Side-chain edits to an antibody Fv against a Caenorhabditis remanei galectin

The site on this Caenorhabditis remanei galectin is mostly β-strand, and it mixes acids (E56, E132, D137, E165) and bases (R110, R121, R127, K141) with aromatic and aliphatic residues (V60, L119, F120, V134, Y138, Y140, F169). A binder must cover the nonpolar surface while finding partners for the charged groups that it shields from water.

Target sequence: MFLFFVFFSIFFEIHGKGISYPFSDNKLPRVVVLPQDNEKEPNTFIKEIDLEIGSEIQVVAYYSNRFELEILCSNVLACRPLHISIRPQEDAFVFNSMFQNGLFDIEERRKLVISKLSLFRFNIHIRENGYEVVLNDYWYKFYSHRMDFKLGTQFRVIGLVDVTEYAFFKTPE

Starting Fv: VH: EVQLVESGGGLVKPGGSLKLSCAASGFRFGTYTMSWVRQSPEKRLEWVAEVRAFETKAYYPDTLTGRFTISRDNAKNTLYLEMTSLRSEDTAMYYCASLRSFYEYWGQGTLVTVSA VL: DIVMTQSPSSLAVSVGEKVTMSCRSSQSLLNEDGGINLLAWFQQKPGQSPKMLIYWASTRDSGVPDRFTGSGSGTDFTLTISSVQAEDLAVYYCKQHLKGQTFGGGTKLEIK

Predicted starting complex, target first:
Amino acid sequence: MFLFFVFFSIFFEIHGKGISYPFSDNKLPRVVVLPQDNEKEPNTFIKEIDLEIGSEIQVVAYYSNRFELEILCSNVLACRPLHISIRPQEDAFVFNSMFQNGLFDIEERRKLVISKLSLFRFNIHIRENGYEVVLNDYWYKFYSHRMDFKLGTQFRVIGLVDVTEYAFFKTPE
Amino acid sequence: EVQLVESGGGLVKPGGSLKLSCAASGFRFGTYTMSWVRQSPEKRLEWVAEVRAFETKAYYPDTLTGRFTISRDNAKNTLYLEMTSLRSEDTAMYYCASLRSFYEYWGQGTLVTVSA
Amino acid sequence: DIVMTQSPSSLAVSVGEKVTMSCRSSQSLLNEDGGINLLAWFQQKPGQSPKMLIYWASTRDSGVPDRFTGSGSGTDFTLTISSVQAEDLAVYYCKQHLKGQTFGGGTKLEIK
């Protein structure tokens, strides 16, 4: 275990500086991010995204407490087309959107199905009518668009979470 | 490019045992759900076993519980199916399949024939 | 267990004709929020392994021609081929993945 963590830390430092992968075709995912070693402090992971119908965001992570996965508008527009809050104290996933006035809309809640400190994978697919969210290939949630998804320019994972892998697929289809 | 290559099929007598392998390449094996699906001579498809990413628990249909064991070796990028107490109705083409989100890919299959 | 029933078991059509085939489940395949039908359609050409055509009842997989359309919701689903081509000779299967995985018995499409 000790040697394993040291090895990953060194690899992350070298590889993280040289790799950025915002776009790919659908043949194979590209992995850009190594495990982070700061699970006890809040982390912020941010990537620029250019969303189209058919785009897909993939995240592999583990968490120790509350965190969020979000699509953010630009610096000029303080809105969040997609907000997914993982709340272990409430035993819930909480889906919502934040409008430009800084207010959230009506929550959509689902029972939490991921355990702390275990790896999980989210896949978020952009469709014409909403987001198709897949967790670990076996949990599915549709979330209707409440605003134009094209306003989303960044993807953020923030909280007591460690992102180990990230891929963005801007489908040519 | 995703590739799944099954092996280990063959002719076996009733009551015998067989272990199938599926070699995977072209993707991060440890983060995918892996499964076995078989196809009878009558072309009926039946899900046989599944092991999900990030879990140690295996899943089976009720009708096959106890005779078949799925396992994976993430270091070798290999999926296994151990079959015991084989019966003539287990004669089938056995396919390995992978799943990421809703993307499914199937191998070419390996034939198991259970015959006296 | 969820039982999947396909009909017809076989059919024969000429190139250019429209084909519909049915898949029915013993239970609704809508997920918890009622927005996703957990049903897929597969094509198996002679001598080949099955290949996914459609997932979540109506979404075509990458590279699948427009002539293939999935429709339906809940317990009743349809695959339509709007203008059959010679290369569409295959057996077509539906599959549920709400609880484990269960395949229908298949619909064999033959070209006259």
């Amino acid at each position: 275990m000790f040697l394993f963590f040291v090895f990953f830390s060194i690899f992350f430092e070298i590889h993280g500086k040289g790799i950025s992968y915002p776009f790919s075709d659908n043949k194979l995912p590209r992995v850009v991010v190594l495990p982070q070693d700061n699970e006890k402090e809040p982390n912020t992971f941010i990537k620029e995204i250019d969303l189209e119908i058919g785009s897909e965001i993939q995240v592999v992570a583990y968490y120790s407490n509350r965190f969020e996965l979000e699509i953010l508008c630009s610096n000029v527009l303080a809105c969040r087309p997609l907000h997914i809050s993982i709340r272990p104290q409430e035993d819930a996933f909480v889906f919502n959107s934040m409008f430009q006035n800084g207010l959230f809309d009506i929550e959509e809640r689902r029972k939490l199905v991921i355990s702390k400190l275990s790896l999980f994978r989210f896949n978020i697919h952009i469709r014409e009518n909403g987001y198709e969210v897949v967790l670990n290939d076996y949990w599915y949630k549709f979330y209707s668009h409440r605003m134009d998804f094209k306003l989303g320019t960044q993807f953020r994972v923030i909280g007591l979470v460690d992102v180990t892998e990230y891929a963005f697929f801007k489908t040519p289809e | 490019e995703v590739q799944l290559v099954e092996s280990g099929g063959g002719l076996v007598k009733p009551g015998g045992s067989l272990k199938l392998s599926c070699a995977a390449s072209g993707f991060r094996f440890g983060t995918y759900t892996m499964s076995w699906v078989r196809q009878s001579p009558e072309k009926r498809l039946e899900w046989v076993a599944e092991v999900r990413a990030f879990e140690t628990k295996a899943y089976y249909p009720d009708t096959l519980t106890g005779r078949f064991t799925i396992s994976r070796d993430n270091a070798k990028n290999t999926l296994y199916l151990e079959m015991t107490s084989l019966r003539s109705e287990d004669t089938a083409m056995y396919y390995c399949a992978s799943l990421r989100s809703f993307y499914e890919y199937w191998g070419q299959g390996t034939l198991v024939t259970v015959s006296a | 267990d969820i039982v999947m029933t396909q009909s017809p078991s076989s059919l024969a059509v000429s190139v250019g004709e429209k084909v519909t085939m049915s898949c029915r489940s013993s239970q609704s395949l809508l997920n918890e929020d009622g927005g996703i039908n957990l049903l897929a359609w597969f094509q198996q050409k002679p001598g080949q392994s099955p290949k996914m055509l459609i997932y979540w009842a109506s979404t075509r997989d990458s590279g699948v021609p427009d002539r293939f359309t999935g429709s339906g919701s809940g317990t009743d689903f349809t695959l339509t081929i709007s203008s059959v081509q010679a290369e569409d000779l295959a057996v077509y299967y539906c599959k549920q993945h709400l609880k484990g995985q269960t395949f229908g018995g298949g619909t064999k499409l033959e070209i006259k």

Fv residues are marked heavy or light and numbered sequentially along each chain; unmarked residues belong to the target. Each round edits the baseline, the best design so far. All structures and outcomes come from computational prediction, and none has been checked by experiment.

Round 1. Heavy S101Y with light Y55W comes out far behind in the prediction. In the baseline, heavy S101 of CDR-H3 lies against N123 and hydrogen bonds to H125 and, through its backbone, to D137, while framework residue light Y55 hydrogen bonds to R127. The edited Fv cannot be placed reliably, so its contacts are unknown. Both side chains grow and may crowd the interface, but neither can be blamed individually.

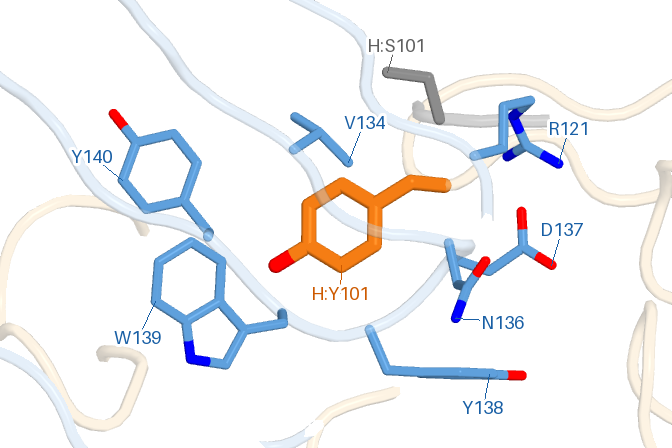
Heavy S101Y near R121, V134, D137 and Y140, with the old side chain gray, the new one orange and target residues blue. These views use one predicted model apiece and draw its polar contacts as dashes; the text goes by what most predictions agree on, which may be fewer bonds.

Round 2. Heavy S101M alone leaves the prediction level. Methionine gives up the serine's contacts for nonpolar contact with H125 and V134. As the Fv resettles, heavy R100 loses its hydrogen bond to Q58, while heavy Y32 gains one there and light Y55 gains one to E132. These exchanges appear to cancel, and the baseline stays.

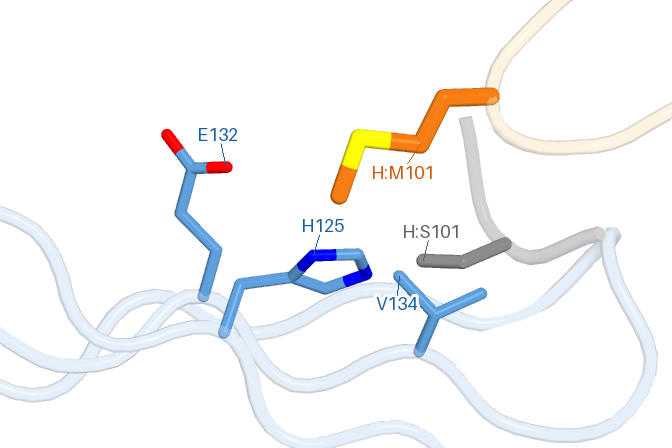
Heavy S101M with H125, E132 and V134, the old binder superposed on the new pose.

Round 3. With heavy Y103L, the design comes out about even and is not kept. This CDR-H3 tyrosine only grazes E56 and H125, and leucine grazes just E56. Heavy R100 again lets go of Q58, while heavy S101 settles against H125 and V134. The ring seems to contribute little here.

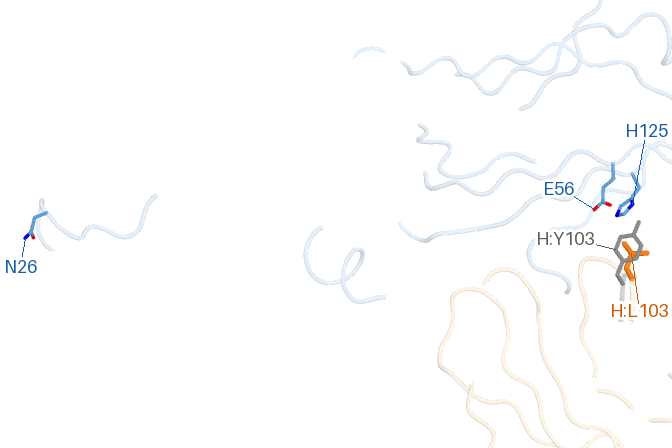
Heavy Y103L with N26, E56 and H125.

Round 4. Light T59R comes out ahead and becomes the baseline. The CDR-L2 threonine hardly reaches E132, whereas the longer, positive arginine forms a salt bridge with it. Light Y55 also gains a hydrogen bond to E132. In this pose, supplying partners for that carboxylate plausibly accounts for the gain.

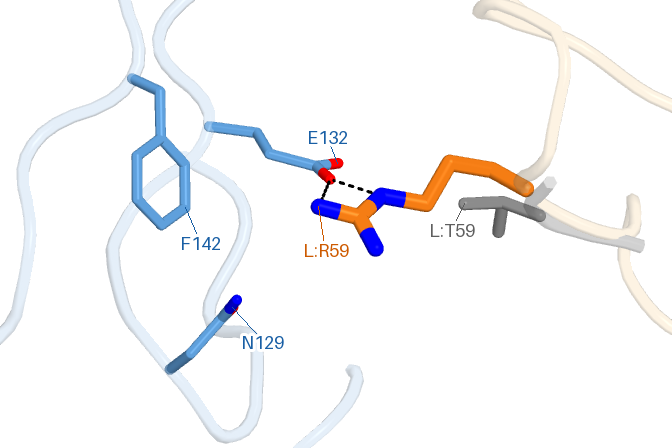
Light T59R with N129, E132 and F142.

Round 5. Light S62V makes no real difference to the prediction and is dropped. Neither serine nor valine at this CDR-L2 position keeps contact with the target, so the added nonpolar surface presumably has nothing to cover.

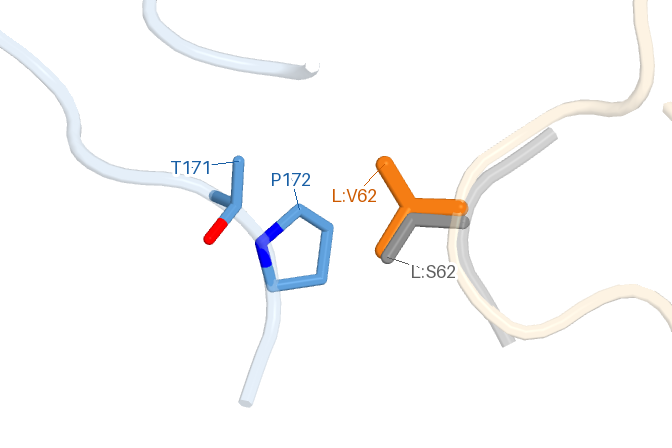
Light S62V with T171 and P172.

Round 6. Heavy R28L falls behind the baseline. The CDR-H1 arginine rests against E165 and forms a salt bridge with it; leucine merely brushes Q58 and E165. The Fv moves, giving heavy T31 and heavy Y32 new contacts but costing heavy R100 its bond to Q58. The lost charge pair is the likeliest cause.

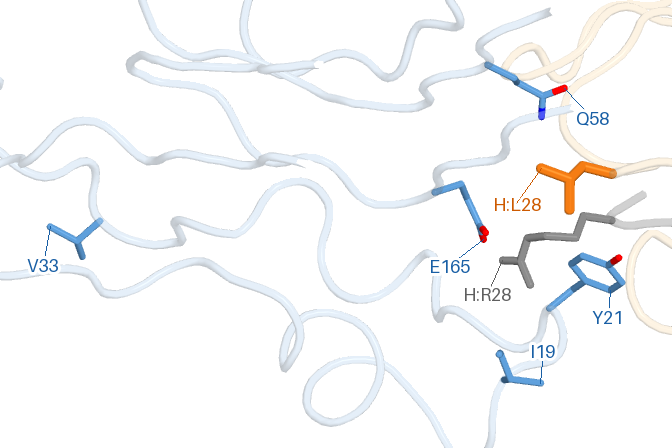
Heavy R28L with Y21, Q58 and E165.

Round 7. Heavy T33V together with light L38Y comes out far behind. In CDR-H1, valine lacks the threonine hydroxyl suited to D137, though it touches that residue and bonds to it through the backbone. In CDR-L1, tyrosine lies against Y140 as leucine does. The altered pose also costs heavy R100 its contacts with Q58 and F169 and loosens heavy R28 against E165. Either edit could be responsible for this wider disruption.

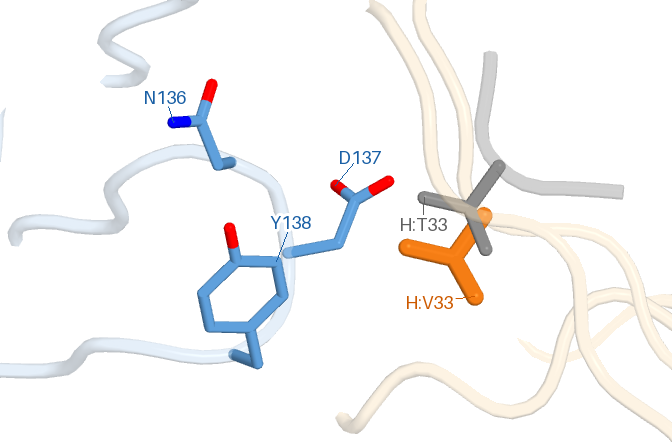
Heavy T33V with N136, D137 and Y138.

Round 8. Pairing heavy G26I with heavy S101Y puts the design behind. The glycine skims P22, while isoleucine makes no lasting contact. Heavy Y101 keeps the N123 contact and the backbone bond to D137 and reaches F169, but lacks the bond to H125. Its neighbour heavy R100 loses both F169 and the salt bridge to E56, despite some new CDR-L1 contacts elsewhere. The ring may displace that arginine, although tyrosine is never tried here alone.

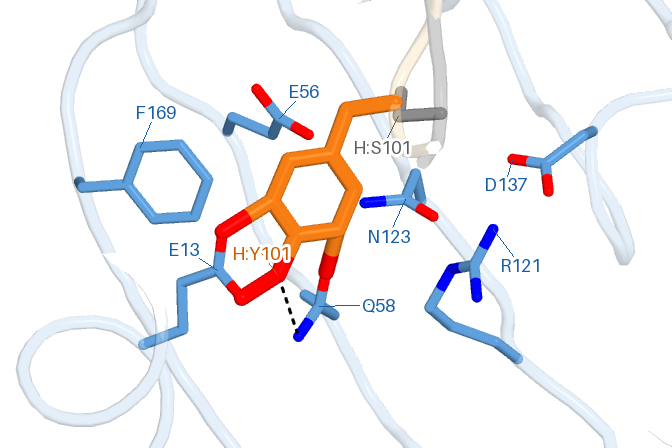
Heavy S101Y with E56, N123, D137 and F169, the old binder superposed on the new pose.

Round 9. The prediction puts heavy G30Y with light H97R ahead, and both are carried forward. Where the CDR-H1 glycine makes no steady contact, tyrosine lies against E165 and hydrogen bonds to it. In CDR-L3, the histidine's hydrogen bond and packing with Y140 give way to a glancing arginine contact. The new grip on E165 is a plausible source of the gain, but the pose also changes and the edits are not separated.

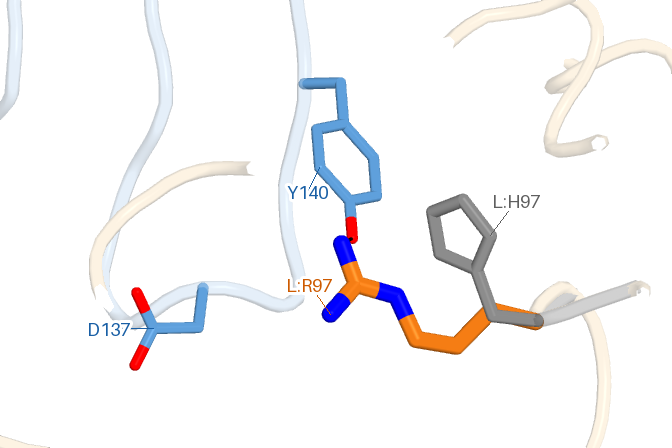
Light H97R with D137 and Y140, the old binder superposed on the new pose.

Round 10. Heavy L99I ends level with the baseline, which stands. Both isomers sit against D137 from CDR-H3, with some adjustment of the pose, suggesting that the position of the branch matters little.

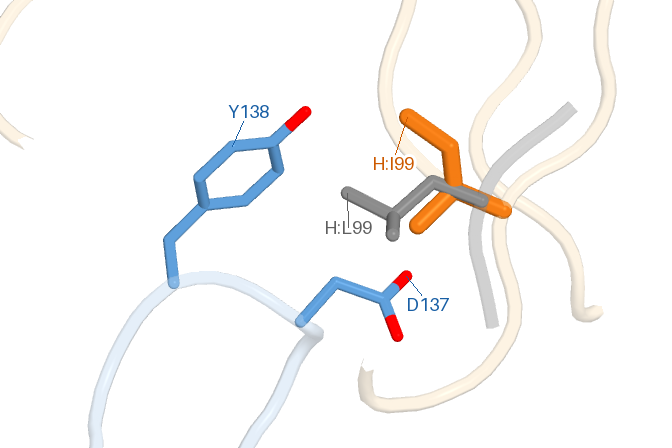
Heavy L99I with D137 and Y138.

Round 11. Heavy R100L, combined with the reversion light R59T, lands far behind. The CDR-H3 arginine forms a salt bridge with E56, hydrogen bonds to Q58 and lies against F169; leucine does none of this and touches R121 instead. Light T59 gives up the salt bridge to E132, and a new bond from heavy Y103 to E56 does not make up the deficit. Round 4 suggests that the reversion explains part of the loss, leaving the share of heavy R100L uncertain.

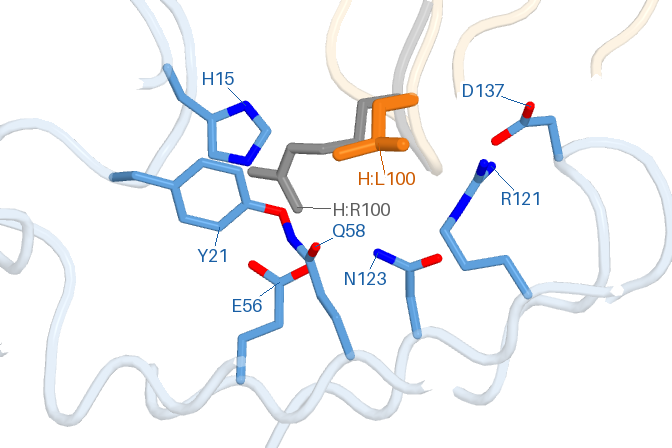
Heavy R100L with E56, Q58 and R121.

Round 12. Heavy F54T comes out behind. The CDR-H2 phenylalanine spans V60, L119, F120 and R121, whereas threonine reaches only L119. Around Y138, heavy E55 takes over contacts from heavy E50 as the Fv moves. A small polar side chain probably leaves too much of this largely nonpolar patch uncovered.

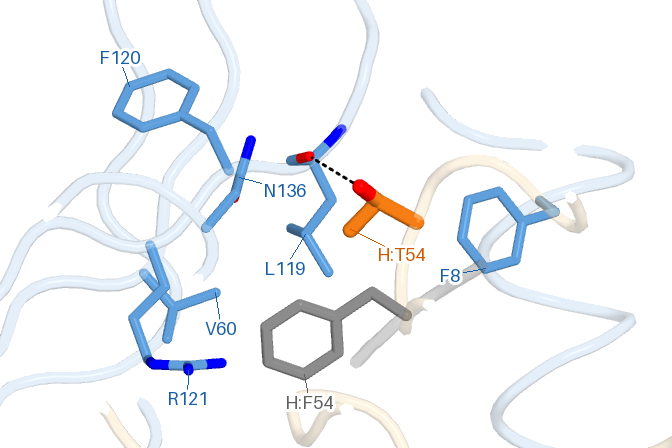
Heavy F54T with V60, L119, F120 and R121.

Round 13. Light W56V moves ahead in the prediction and becomes the baseline. The CDR-L2 tryptophan covers E132, V134 and Y140, while valine scarcely touches E132. In the new pose, however, heavy F102 gains contact with E132 and V134, and heavy T33 packs against D137, although heavy T33 and heavy E50 lose contacts with Y138. Removing the indole may let the CDR-H3 phenylalanine fill the same space with a better fit.

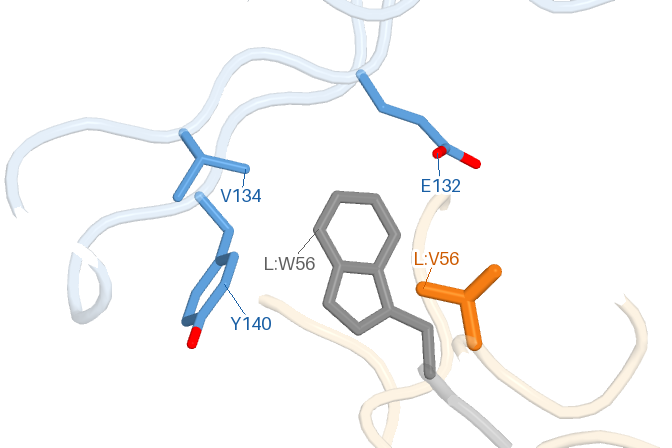
Light W56V with E132, V134 and Y140.

Round 14. Light R59S comes out neither ahead nor behind and is not adopted. In the current baseline, light R59 no longer pairs with E132 and instead lies against R127, close to a like charge. Serine replaces this with a hydrogen bond to R127, but light R97 loses a bond to the D137 backbone. The arginine's earlier advantage seems to depend on the pose.

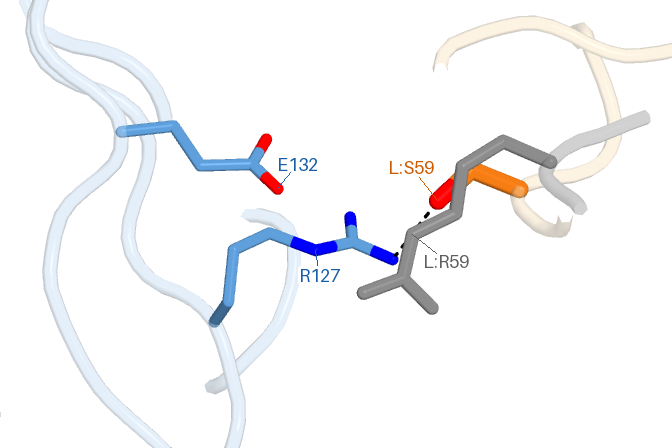
Light R59S with R127 and E132.

Round 15. Heavy Y30R with light R59E ties with the baseline, which is retained. Heavy R30 exchanges the tyrosine's hydrogen bond to E165 for a salt bridge. Light E59 removes the like-charge pairing but only rests against R127, without a salt bridge. Better charge matching brings no net gain, though opposing effects of the two edits cannot be excluded.

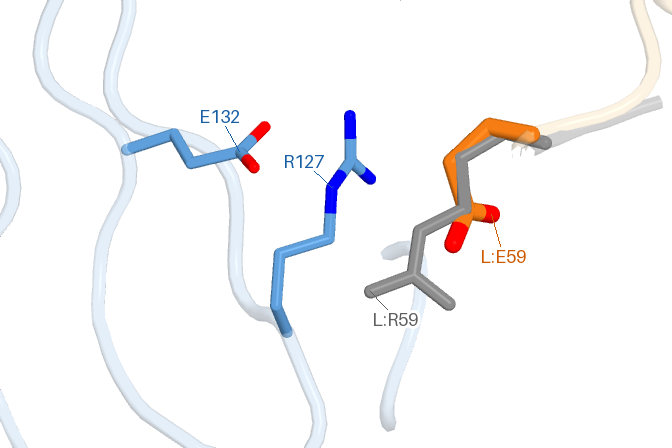
Light R59E with R127 and E132.

Round 16. Heavy F27G leaves the prediction essentially unchanged and is set aside. Neither residue at this CDR-H1 position holds a target contact, and a hydrogen bond gained between light Y55 and R127 brings no evident benefit.

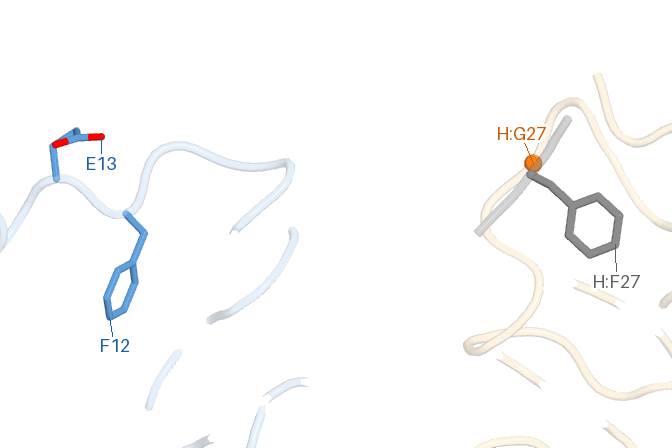
Heavy F27G with F12 and E13.

The best design is that of round 13, carrying heavy G30Y and light W56V, T59R and H97R. It comes out far ahead of the start, with a confidently predicted interface in which light R97 hydrogen bonds to Y140 and the D137 backbone.

Final Fv: VH: EVQLVESGGGLVKPGGSLKLSCAASGFRFYTYTMSWVRQSPEKRLEWVAEVRAFETKAYYPDTLTGRFTISRDNAKNTLYLEMTSLRSEDTAMYYCASLRSFYEYWGQGTLVTVSA VL: DIVMTQSPSSLAVSVGEKVTMSCRSSQSLLNEDGGINLLAWFQQKPGQSPKMLIYVASRRDSGVPDRFTGSGSGTDFTLTISSVQAEDLAVYYCKQRLKGQTFGGGTKLEIK

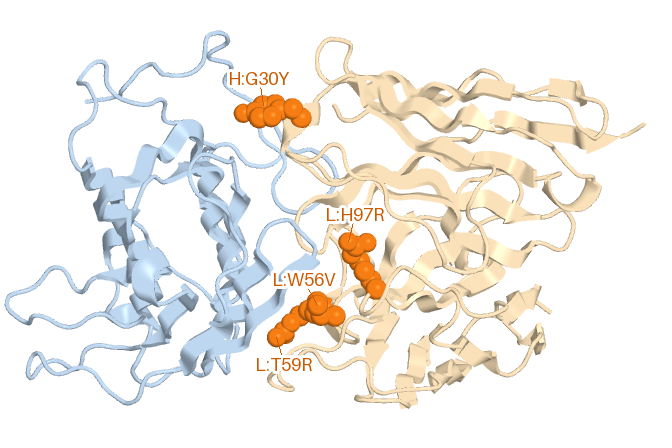
The final complex, with the target pale blue, the binder pale orange and side chains that differ from the start as orange spheres.

Against this target, the predictions favor polar partners for the acids and well-fitted rings over the nonpolar patches. E165 is best served by arginine at heavy 28, joined by tyrosine or perhaps arginine at heavy 30. Heavy R100 pairs with E56 and heavy T33 bonds to D137, though the evidence for keeping each comes from paired edits. The patch around V60, L119 and F120 favors a large nonpolar side chain such as heavy F54, while V134 and Y140 suit heavy F102 alongside a small residue at light 56. Light E32 and light D33, never edited, supply acids opposite R110 and K141. Heavy 101 accepts serine or methionine, and light 59 tolerates varied chemistry in the final pose. The changes to avoid are swapping the heavy chain's acid-pairing arginines for leucine, shrinking heavy 54 and, less certainly, placing tyrosine at heavy 101.